Q: The target is the lactose-specific EIIA component of the Staphylococcus aureus PTS system.

Target sequence: MNREEVQLLGFEIVAFAGDARSKFLEALTAAQAGDFAKADALIEEGNNCIAEAHRAQTSLLAKEAQGDDIAYSVTMMHGQDHLMTTILLKDLMKHLLEFYKRG

Starting antibody Fv: VH: EVQLVQSGAEVKKPGASVKVSCKASGYTYTDLEMHWVRQAPGQGLEWIGYILSTLDLTTYARKFQGRVTMTADTSTSTVYMELSSLRSEDTAVYYCARTGPGTGLYIAYWGQGTLVTVSS VL: DVQVTQSPSSLSASVGDRVTITCRSSQSVKFTGFVDTLSWYLHKPGKAPQLLIYEASKRASGVPDRFSGSGSGTDFTLTISSLQPEDFATYYCQQIKGATDTFGQGTKVEIK

This is the structural model for those sequences.
């Protein structure tokens, strides 16, 4: 994959990871207001955004495993960092909702 | 070769639960990604949900939220779909299905199907 | 949410006929902005669905040349150039977006 192709994947990862983060933060706001049905729906939307970002990451990993030369891209590096931090937030969501449920 | 082998047919009464298993083999990946799709008699294909075990990520069709749970056991390469509060309209063949290699933009592999019959 | 609509719901045809099935998606879904995520499946009673076409126009391994897919964006077509006895089945288009699969309602192809 050339640099432009890798950069496009990076932009997609940033966009989907950002959308997921926004959904998860909005879910915490809903949970803080006691609306756990809304919080659960927003988490599901965020999870779907994570699946979109993960698909882009997986396509790159598959190309590398096949022996393709993968061009370096700072945008892709940024996309990976964005996705990893958002996945961490996803993993914490269940615990954070539990805190709000206890009061 | 990728293979998805499902558990056998089930007969259940209304109000019960059913848990269908899907054992995956023939890959070099450790990730247990799986879709579940059903077909009731005389009906089309209906998507139920999705599990991606490495991210602990599940997504269910709105029709099934609250009644379906998908889990994975990575040590046995097996995914489970449990459907509760069964009704007669839940009578269907249930398929596990997996996307193709690389981007996963399509379903490439299907289990043989599991007939679940809900009768009084 | 993506909605996917097939046309026709059913059709009757003879062996040797050219058959065309259309699929319309409520929105354009493209991986990387370029690759349509629309697929076509063949399904017979008692058997698992079988992939025919992926990425709108690519034939799956082992699928005969008489099957072709075309279209982009929101409008897609499956064509069977010369219908064979084994092609009498129900056909589904499917759009994938993220984790979500959306199937068309199906097109039943019956012998005339």

A: All structures and binding effects here are computed rather than measured, so they may be mistaken.

Q: With each chain numbered sequentially, H: and L: marking the antibody's heavy and light chains, and target residues unprefixed, what does L:F34V + L:A99T do?

A: L:F34 in CDR-L1 rests against L8, and L:A99 in CDR-L3 has a backbone hydrogen bond with N48. Predicted binding is weaker, so the starting design remains the current lead. The mutant has no reliable modelled pose, though valine may be too short to replace the ring.

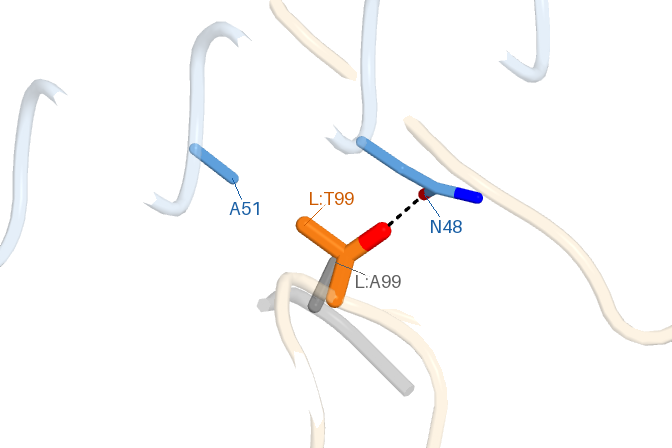
L:A99T near N48 and A51, with the old side chain gray, the new one orange and target residues blue. Only one of the repeated predictions is pictured each time, with dashes for its possible hydrogen bonds; the text goes by what most predictions agree on, which may be fewer bonds.

Q: What about H:D31K + L:T32G?

A: H:D31 in CDR-H1 grazes H54, while L:T32 in CDR-L1 brushes L9 and E12. The pair is predicted to impair binding and is dropped. Its placement is uncertain, so contacts cannot show whether the charge reversal or a more flexible loop is responsible.

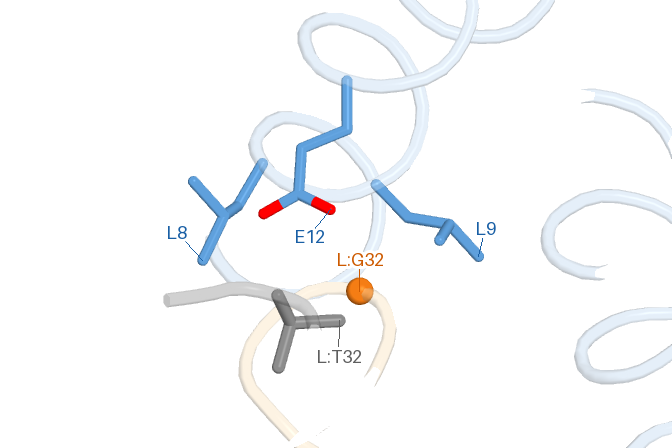
L:T32G beside L8, L9 and E12.

Q: How does H:L55D + H:T103Q fare?

A: H:L55 in CDR-H2 lies against H54 and I87, with a backbone hydrogen bond to K90. H:T103 in CDR-H3 has one to R55. Predicted affinity increases, making this the current lead.

H:D55 keeps the K90 bond and hydrogen-bonds to H54, while H:Q103 just reaches A62. The antibody shifts, bringing H:Y50 against R55, H:L57 against A51 and H:Q65 against E44, and giving up backbone bonds to R55, E52 and N48. The new seating may explain the gain, but this mutant cannot assign it to either mutation.

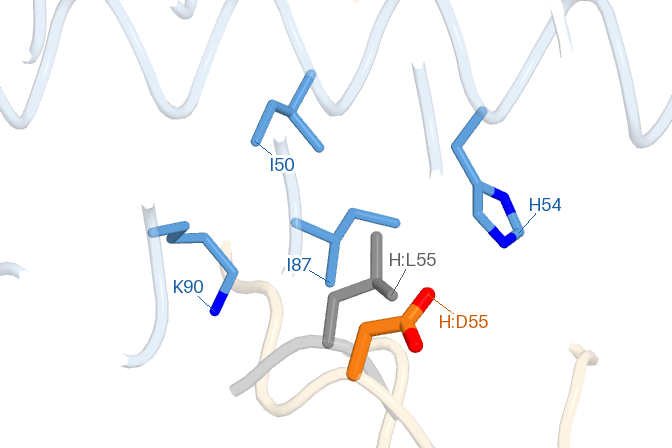
H:L55D among I50, H54, I87 and K90.

Q: And L:T100E + L:D101Q, in CDR-L3?

A: L:T100 lightly touches R55, and L:D101 forms a salt bridge with it. The change is predicted to be harmful and is not kept. L:E100 finds no steady partner, L:Q101 only grazes R55, and H:E33 loses its own bridge to that arginine. Despite new contacts elsewhere, moving the acid along the loop probably leaves R55's charge poorly balanced.

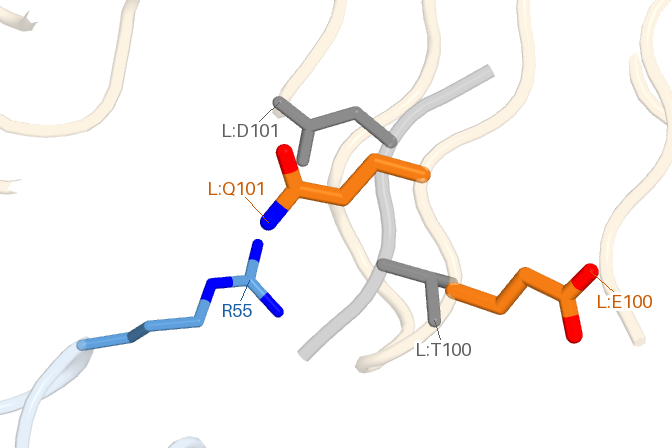
L:T100E + L:D101Q next to R55.

Q: What happens with H:E33W + L:F34H?

A: H:E33 in CDR-H1 pairs with R55, and L:F34 covers M1 and L8. Predicted affinity decreases sharply, and the current lead stands. No dependable pose emerges. Replacing a salt-bridging acid with a bulky ring and making a hydrophobic contact more polar are both plausible costs.

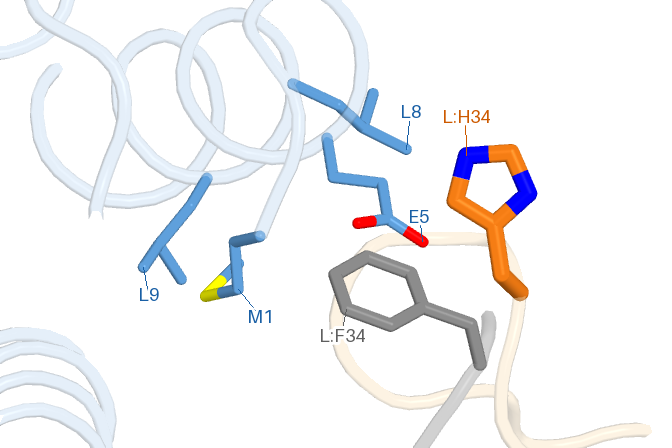
L:F34H with M1, E5, L8 and L9.

Q: What does H:D55L + L:T32G do?

A: H:D55 hydrogen-bonds to H54 and K90, and L:T32 now sits against L9. Predicted binding is probably weaker, so neither mutation is retained. Leucine regains H54 and I87 packing, and glycine makes a backbone bond with E12, but R55 loses its H:E33 bridge and H:Y50 packing. Both mutants containing L:T32G so far trend downward, which casts suspicion on glycine without isolating it.

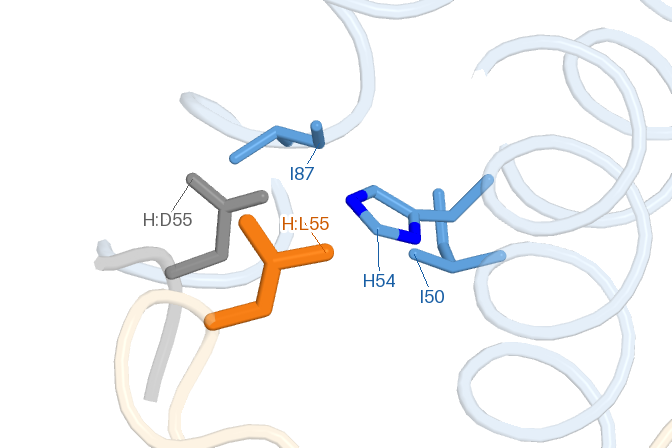
H:D55L near I50, H54 and I87.

Q: How about L:Y54L + L:A99S?

A: The framework residue L:Y54 skims Q66, and L:A99 lies loosely by N48, A51, E52 and R55. This pair is predicted to impair binding severely and is discarded. The mutant cannot be placed with confidence, and such faint original contacts do not explain so large a loss.

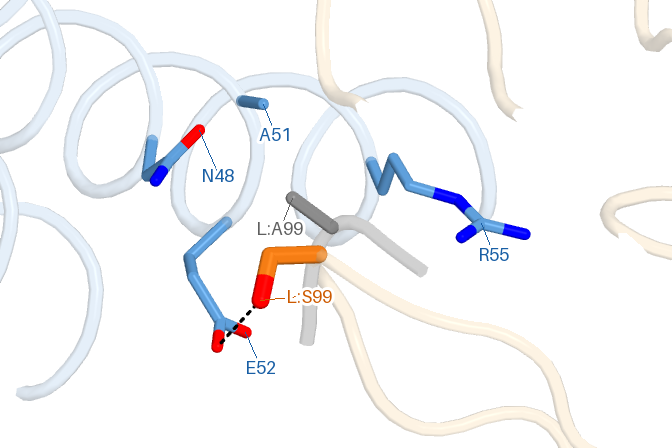
L:A99S beside N48, A51, E52 and R55.

Q: What comes of H:G102I + L:F31L?

A: H:G102 in CDR-H3 has a backbone hydrogen bond with Q66, and L:F31 in CDR-L1 leans on R55 and A56. Predicted binding is stronger, and both mutations enter the current lead. Isoleucine keeps the Q66 bond and adds packing against A65, while leucine retains A56. Extra nonpolar contact or less bulk beside R55 could account for the gain.

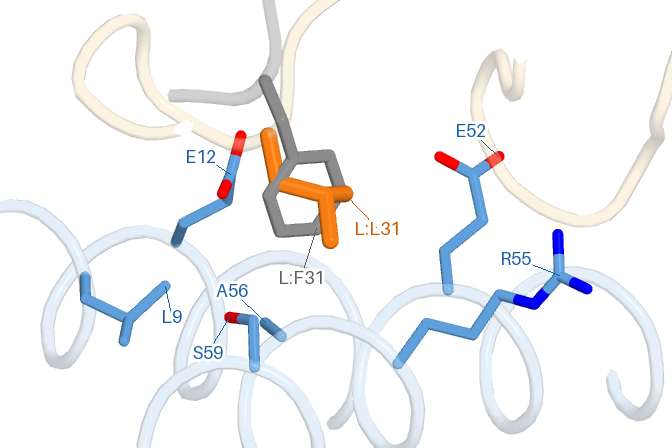
L:F31L with L9, E12, E52, R55, A56 and S59.

Q: And L:A99W alone?

A: The alanine still only brushes N48, A51, E52 and R55. Predicted affinity is essentially unchanged, so alanine stays. Tryptophan settles against N48 and L:F34 reaches K63, but L:T32 loses its packing with L9 and E12. The gains and losses may cancel.

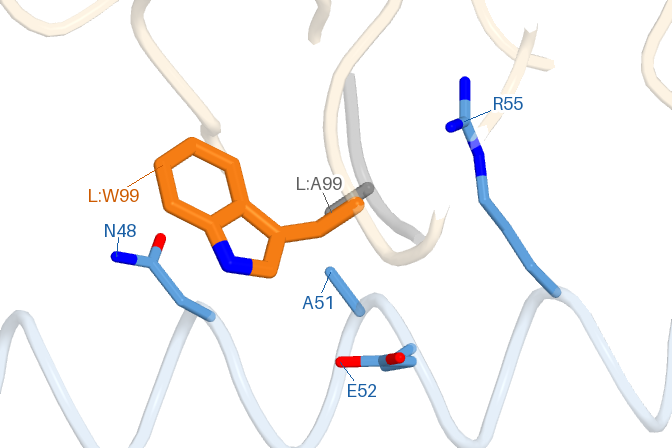
L:A99W near N48, A51, E52 and R55.

Q: What does H:D55L do by itself?

A: At this point H:D55 has just its backbone bond with K90. Restoring leucine is predicted to improve binding, and the mutant becomes the current lead. Leucine preserves that bond and packs against H54 and I87, suggesting that this patch prefers a hydrophobic side chain to an acid that is costly to strip of water.

By inference, H:T103Q drove the gain when paired with H:L55D, and L:T32G caused the probable loss when paired with H:D55L, although the backgrounds differ.

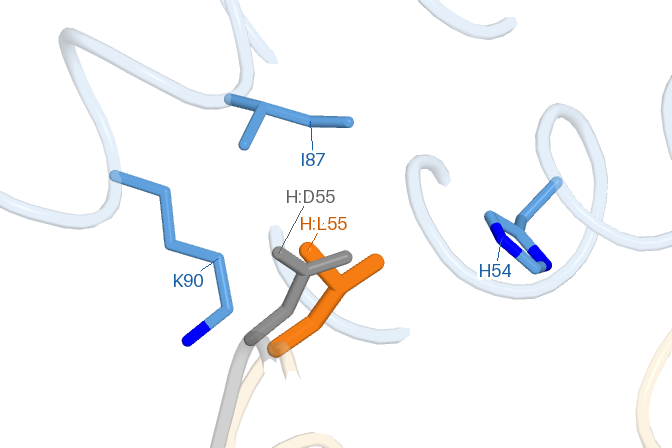
H:D55L beside H54, I87 and K90.

Q: What about L:T32N + L:G98N?

A: L:T32 contacts E12, and L:G98 in CDR-L3 makes a backbone hydrogen bond with R55. Predicted binding is far weaker, so the pair is set aside. The resulting pose is unreliable. Asparagine might crowd R55 or disturb a loop shape that needs glycine, but L:T32N could also contribute.

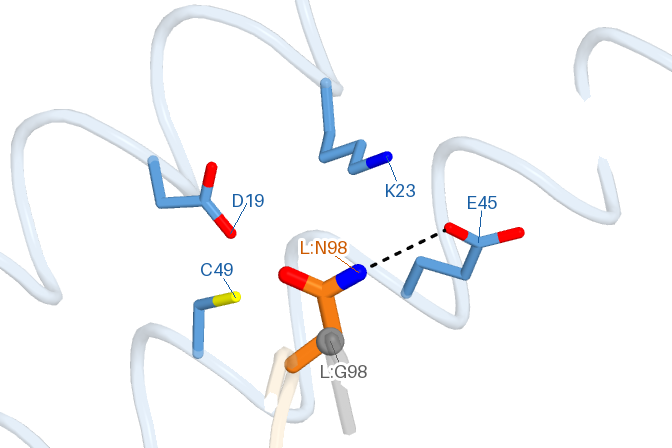
L:G98N, with the old binder overlaid on the new pose near D19, K23, E45 and C49.

Q: How does H:L57M + L:A99Y compare?

A: H:L57 in CDR-H2 nestles among N47, I50, A51 and K90, while L:A99 grazes A51, E52 and R55. Predicted affinity decreases, and neither mutation carries forward. Tyrosine hydrogen-bonds to N48 and packs along N48, A51 and E52, yet methionine lets go of N47 and L:E55 loses its bond to Q66. Those losses, or the cost of ordering a flexible methionine, may outweigh the added contacts.

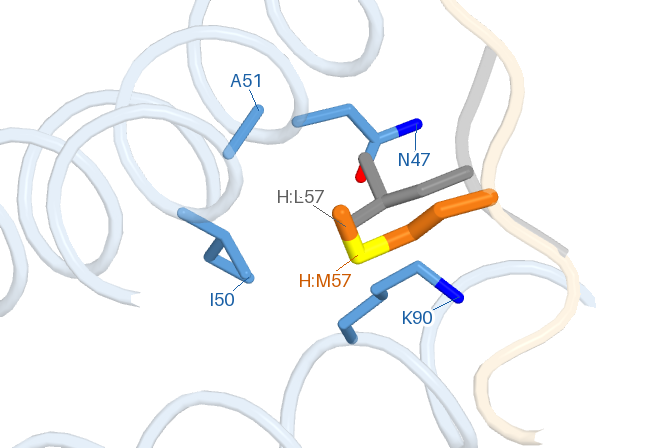
H:L57M among N47, I50, A51 and K90.

Q: And L:E55Y + L:A99N?

A: L:E55 in CDR-L2 forms a salt bridge with K63 and a hydrogen bond with Q66, whereas L:A99 makes only glancing contacts. The combination is predicted to be very harmful and is rejected. There is no trustworthy pose to inspect. Losing the charge partner of K63 is a plausible cause, though the asparagine cannot be cleared.

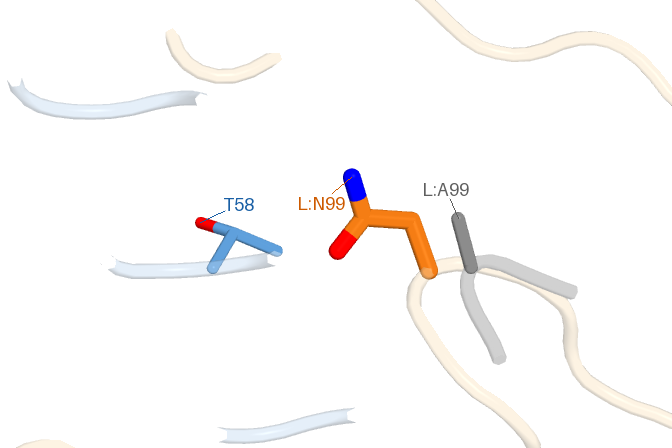
L:A99N, with the old binder overlaid on the new pose near T58.

Q: What happens with H:L52I + L:V35I?

A: H:L52 in CDR-H2 presses on H54, and L:V35 in CDR-L1 has no consistent target contact. Together the mutations are predicted to be helpful, and both join the current lead. H:I52 stays on H54, L:I35 just reaches K63, and the bond from L:E55 to Q66 disappears. These contacts do not explain the gain; a subtler change in loop shape might.

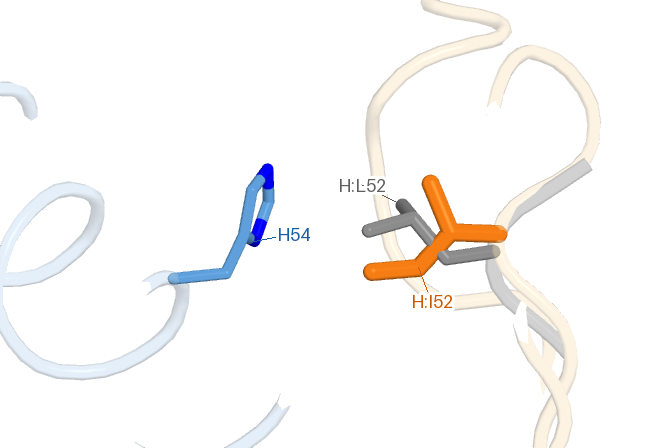
H:L52I next to H54.

Q: What does H:Y50F do?

A: H:Y50 in CDR-H2 lies against R55. Removing its hydroxyl is predicted to be harmless but no real help, so tyrosine remains. Phenylalanine also packs against R55, suggesting that the ring is what this contact needs. Elsewhere, H:I102 gains contact with A65 while H:Q65 loses its hydrogen bond to E44.

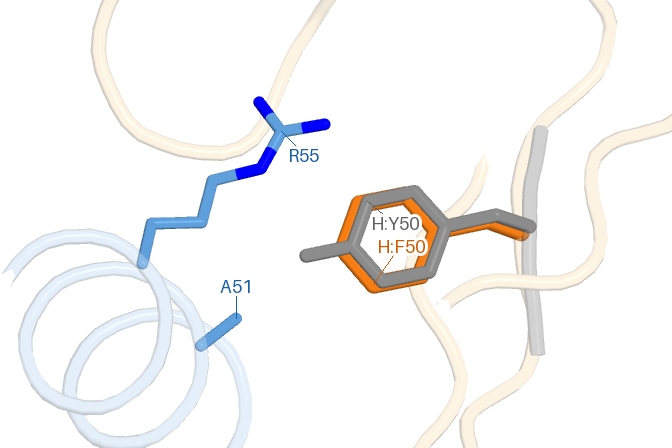
H:Y50F beside A51 and R55.

Q: How about H:L105Y?

A: H:L105 in CDR-H3 rests on R55 and T58. Predicted binding is weaker with tyrosine, so leucine stays. The ring keeps those neighbours and adds S59, but CDR-L1 contacts rearrange: L:L31 and L:T32 pick up R55 and A56, while L:T32 leaves E12 and L:F34 leaves L8. The extra bulk may loosen that loop's hold on the target's N-terminal helix.

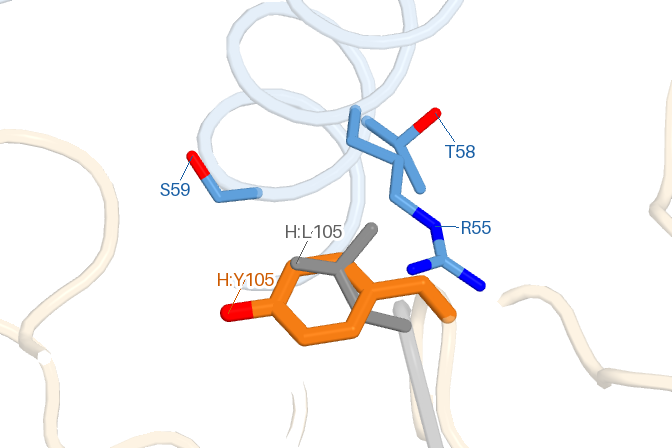
H:L105Y with R55, T58 and S59.

Q: And H:P101L + L:T32A?

A: H:P101 in CDR-H3 skims A62 and A65. L:T32 packs against L9 and E12, with a backbone bond to E12. Predicted affinity increases, and this becomes the current lead. Leucine sits more fully against A65, while alanine keeps threonine's contacts and adds L8. Closer nonpolar packing at either site could be responsible, and alanine would avoid the flexibility suspected with glycine.

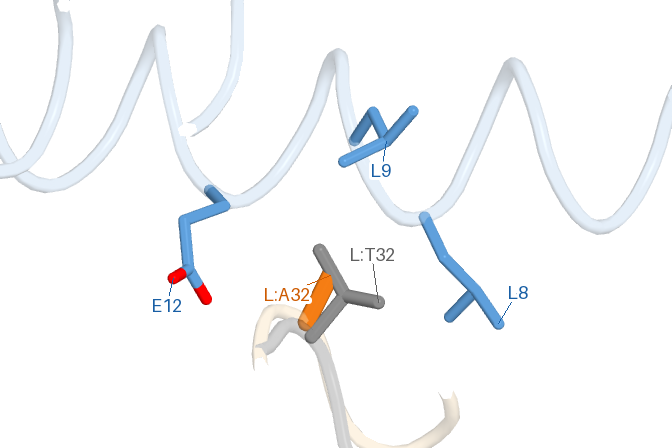
L:T32A near L8, L9 and E12.

Q: Which design ranks best overall?

A: The current lead, whose predicted binding is far stronger than the starting design's. It carries H:L52I + H:P101L + H:G102I + H:T103Q + L:F31L + L:T32A + L:V35I, with H:L55 as in the start.

Its sequence is: VH: EVQLVQSGAEVKKPGASVKVSCKASGYTYTDLEMHWVRQAPGQGLEWIGYIISTLDLTTYARKFQGRVTMTADTSTSTVYMELSSLRSEDTAVYYCARTGLIQGLYIAYWGQGTLVTVSS VL: DVQVTQSPSSLSASVGDRVTITCRSSQSVKLAGFIDTLSWYLHKPGKAPQLLIYEASKRASGVPDRFSGSGSGTDFTLTISSLQPEDFATYYCQQIKGATDTFGQGTKVEIK

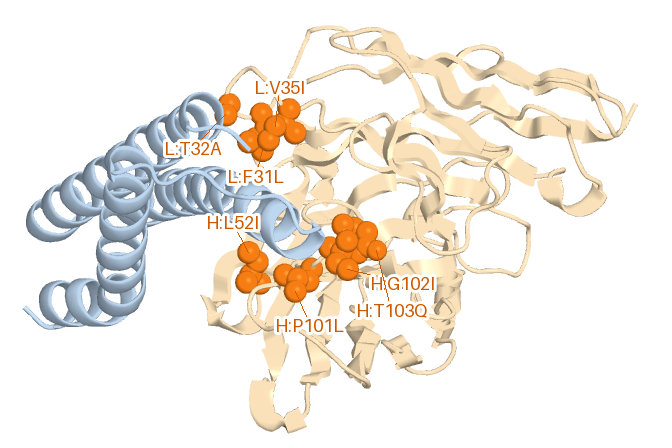
The final complex, with the target pale blue, the binder pale orange and side chains that differ from the start as orange spheres.

Q: What does this target want from a binder?

A: The predictions favor surrounding R55 with acids at H:33 and L:101, an aromatic ring at H:50, leucine at H:105 and a backbone bond from L:G98. Around that centre they favor aliphatic side chains: H:I52 and H:L55 on H54, H:L57 by N47 and A51, H:L101 and H:I102 on A65, and L:L31 on A56. A small alanine at L:32 and phenylalanine at L:34 cover L8 and L9, while an acid at L:55 meets K63. Glutamine at H:103 appears useful despite little direct contact.

They disfavor aspartate at H:55 and tyrosine at H:105. With less certainty, because the mutations come in pairs, they also argue against removing the salt-bridging acids, replacing L:F34 or L:G98, or putting glycine at L:32. No mutant that enlarges L:A99 improves predicted binding, even when it adds contacts.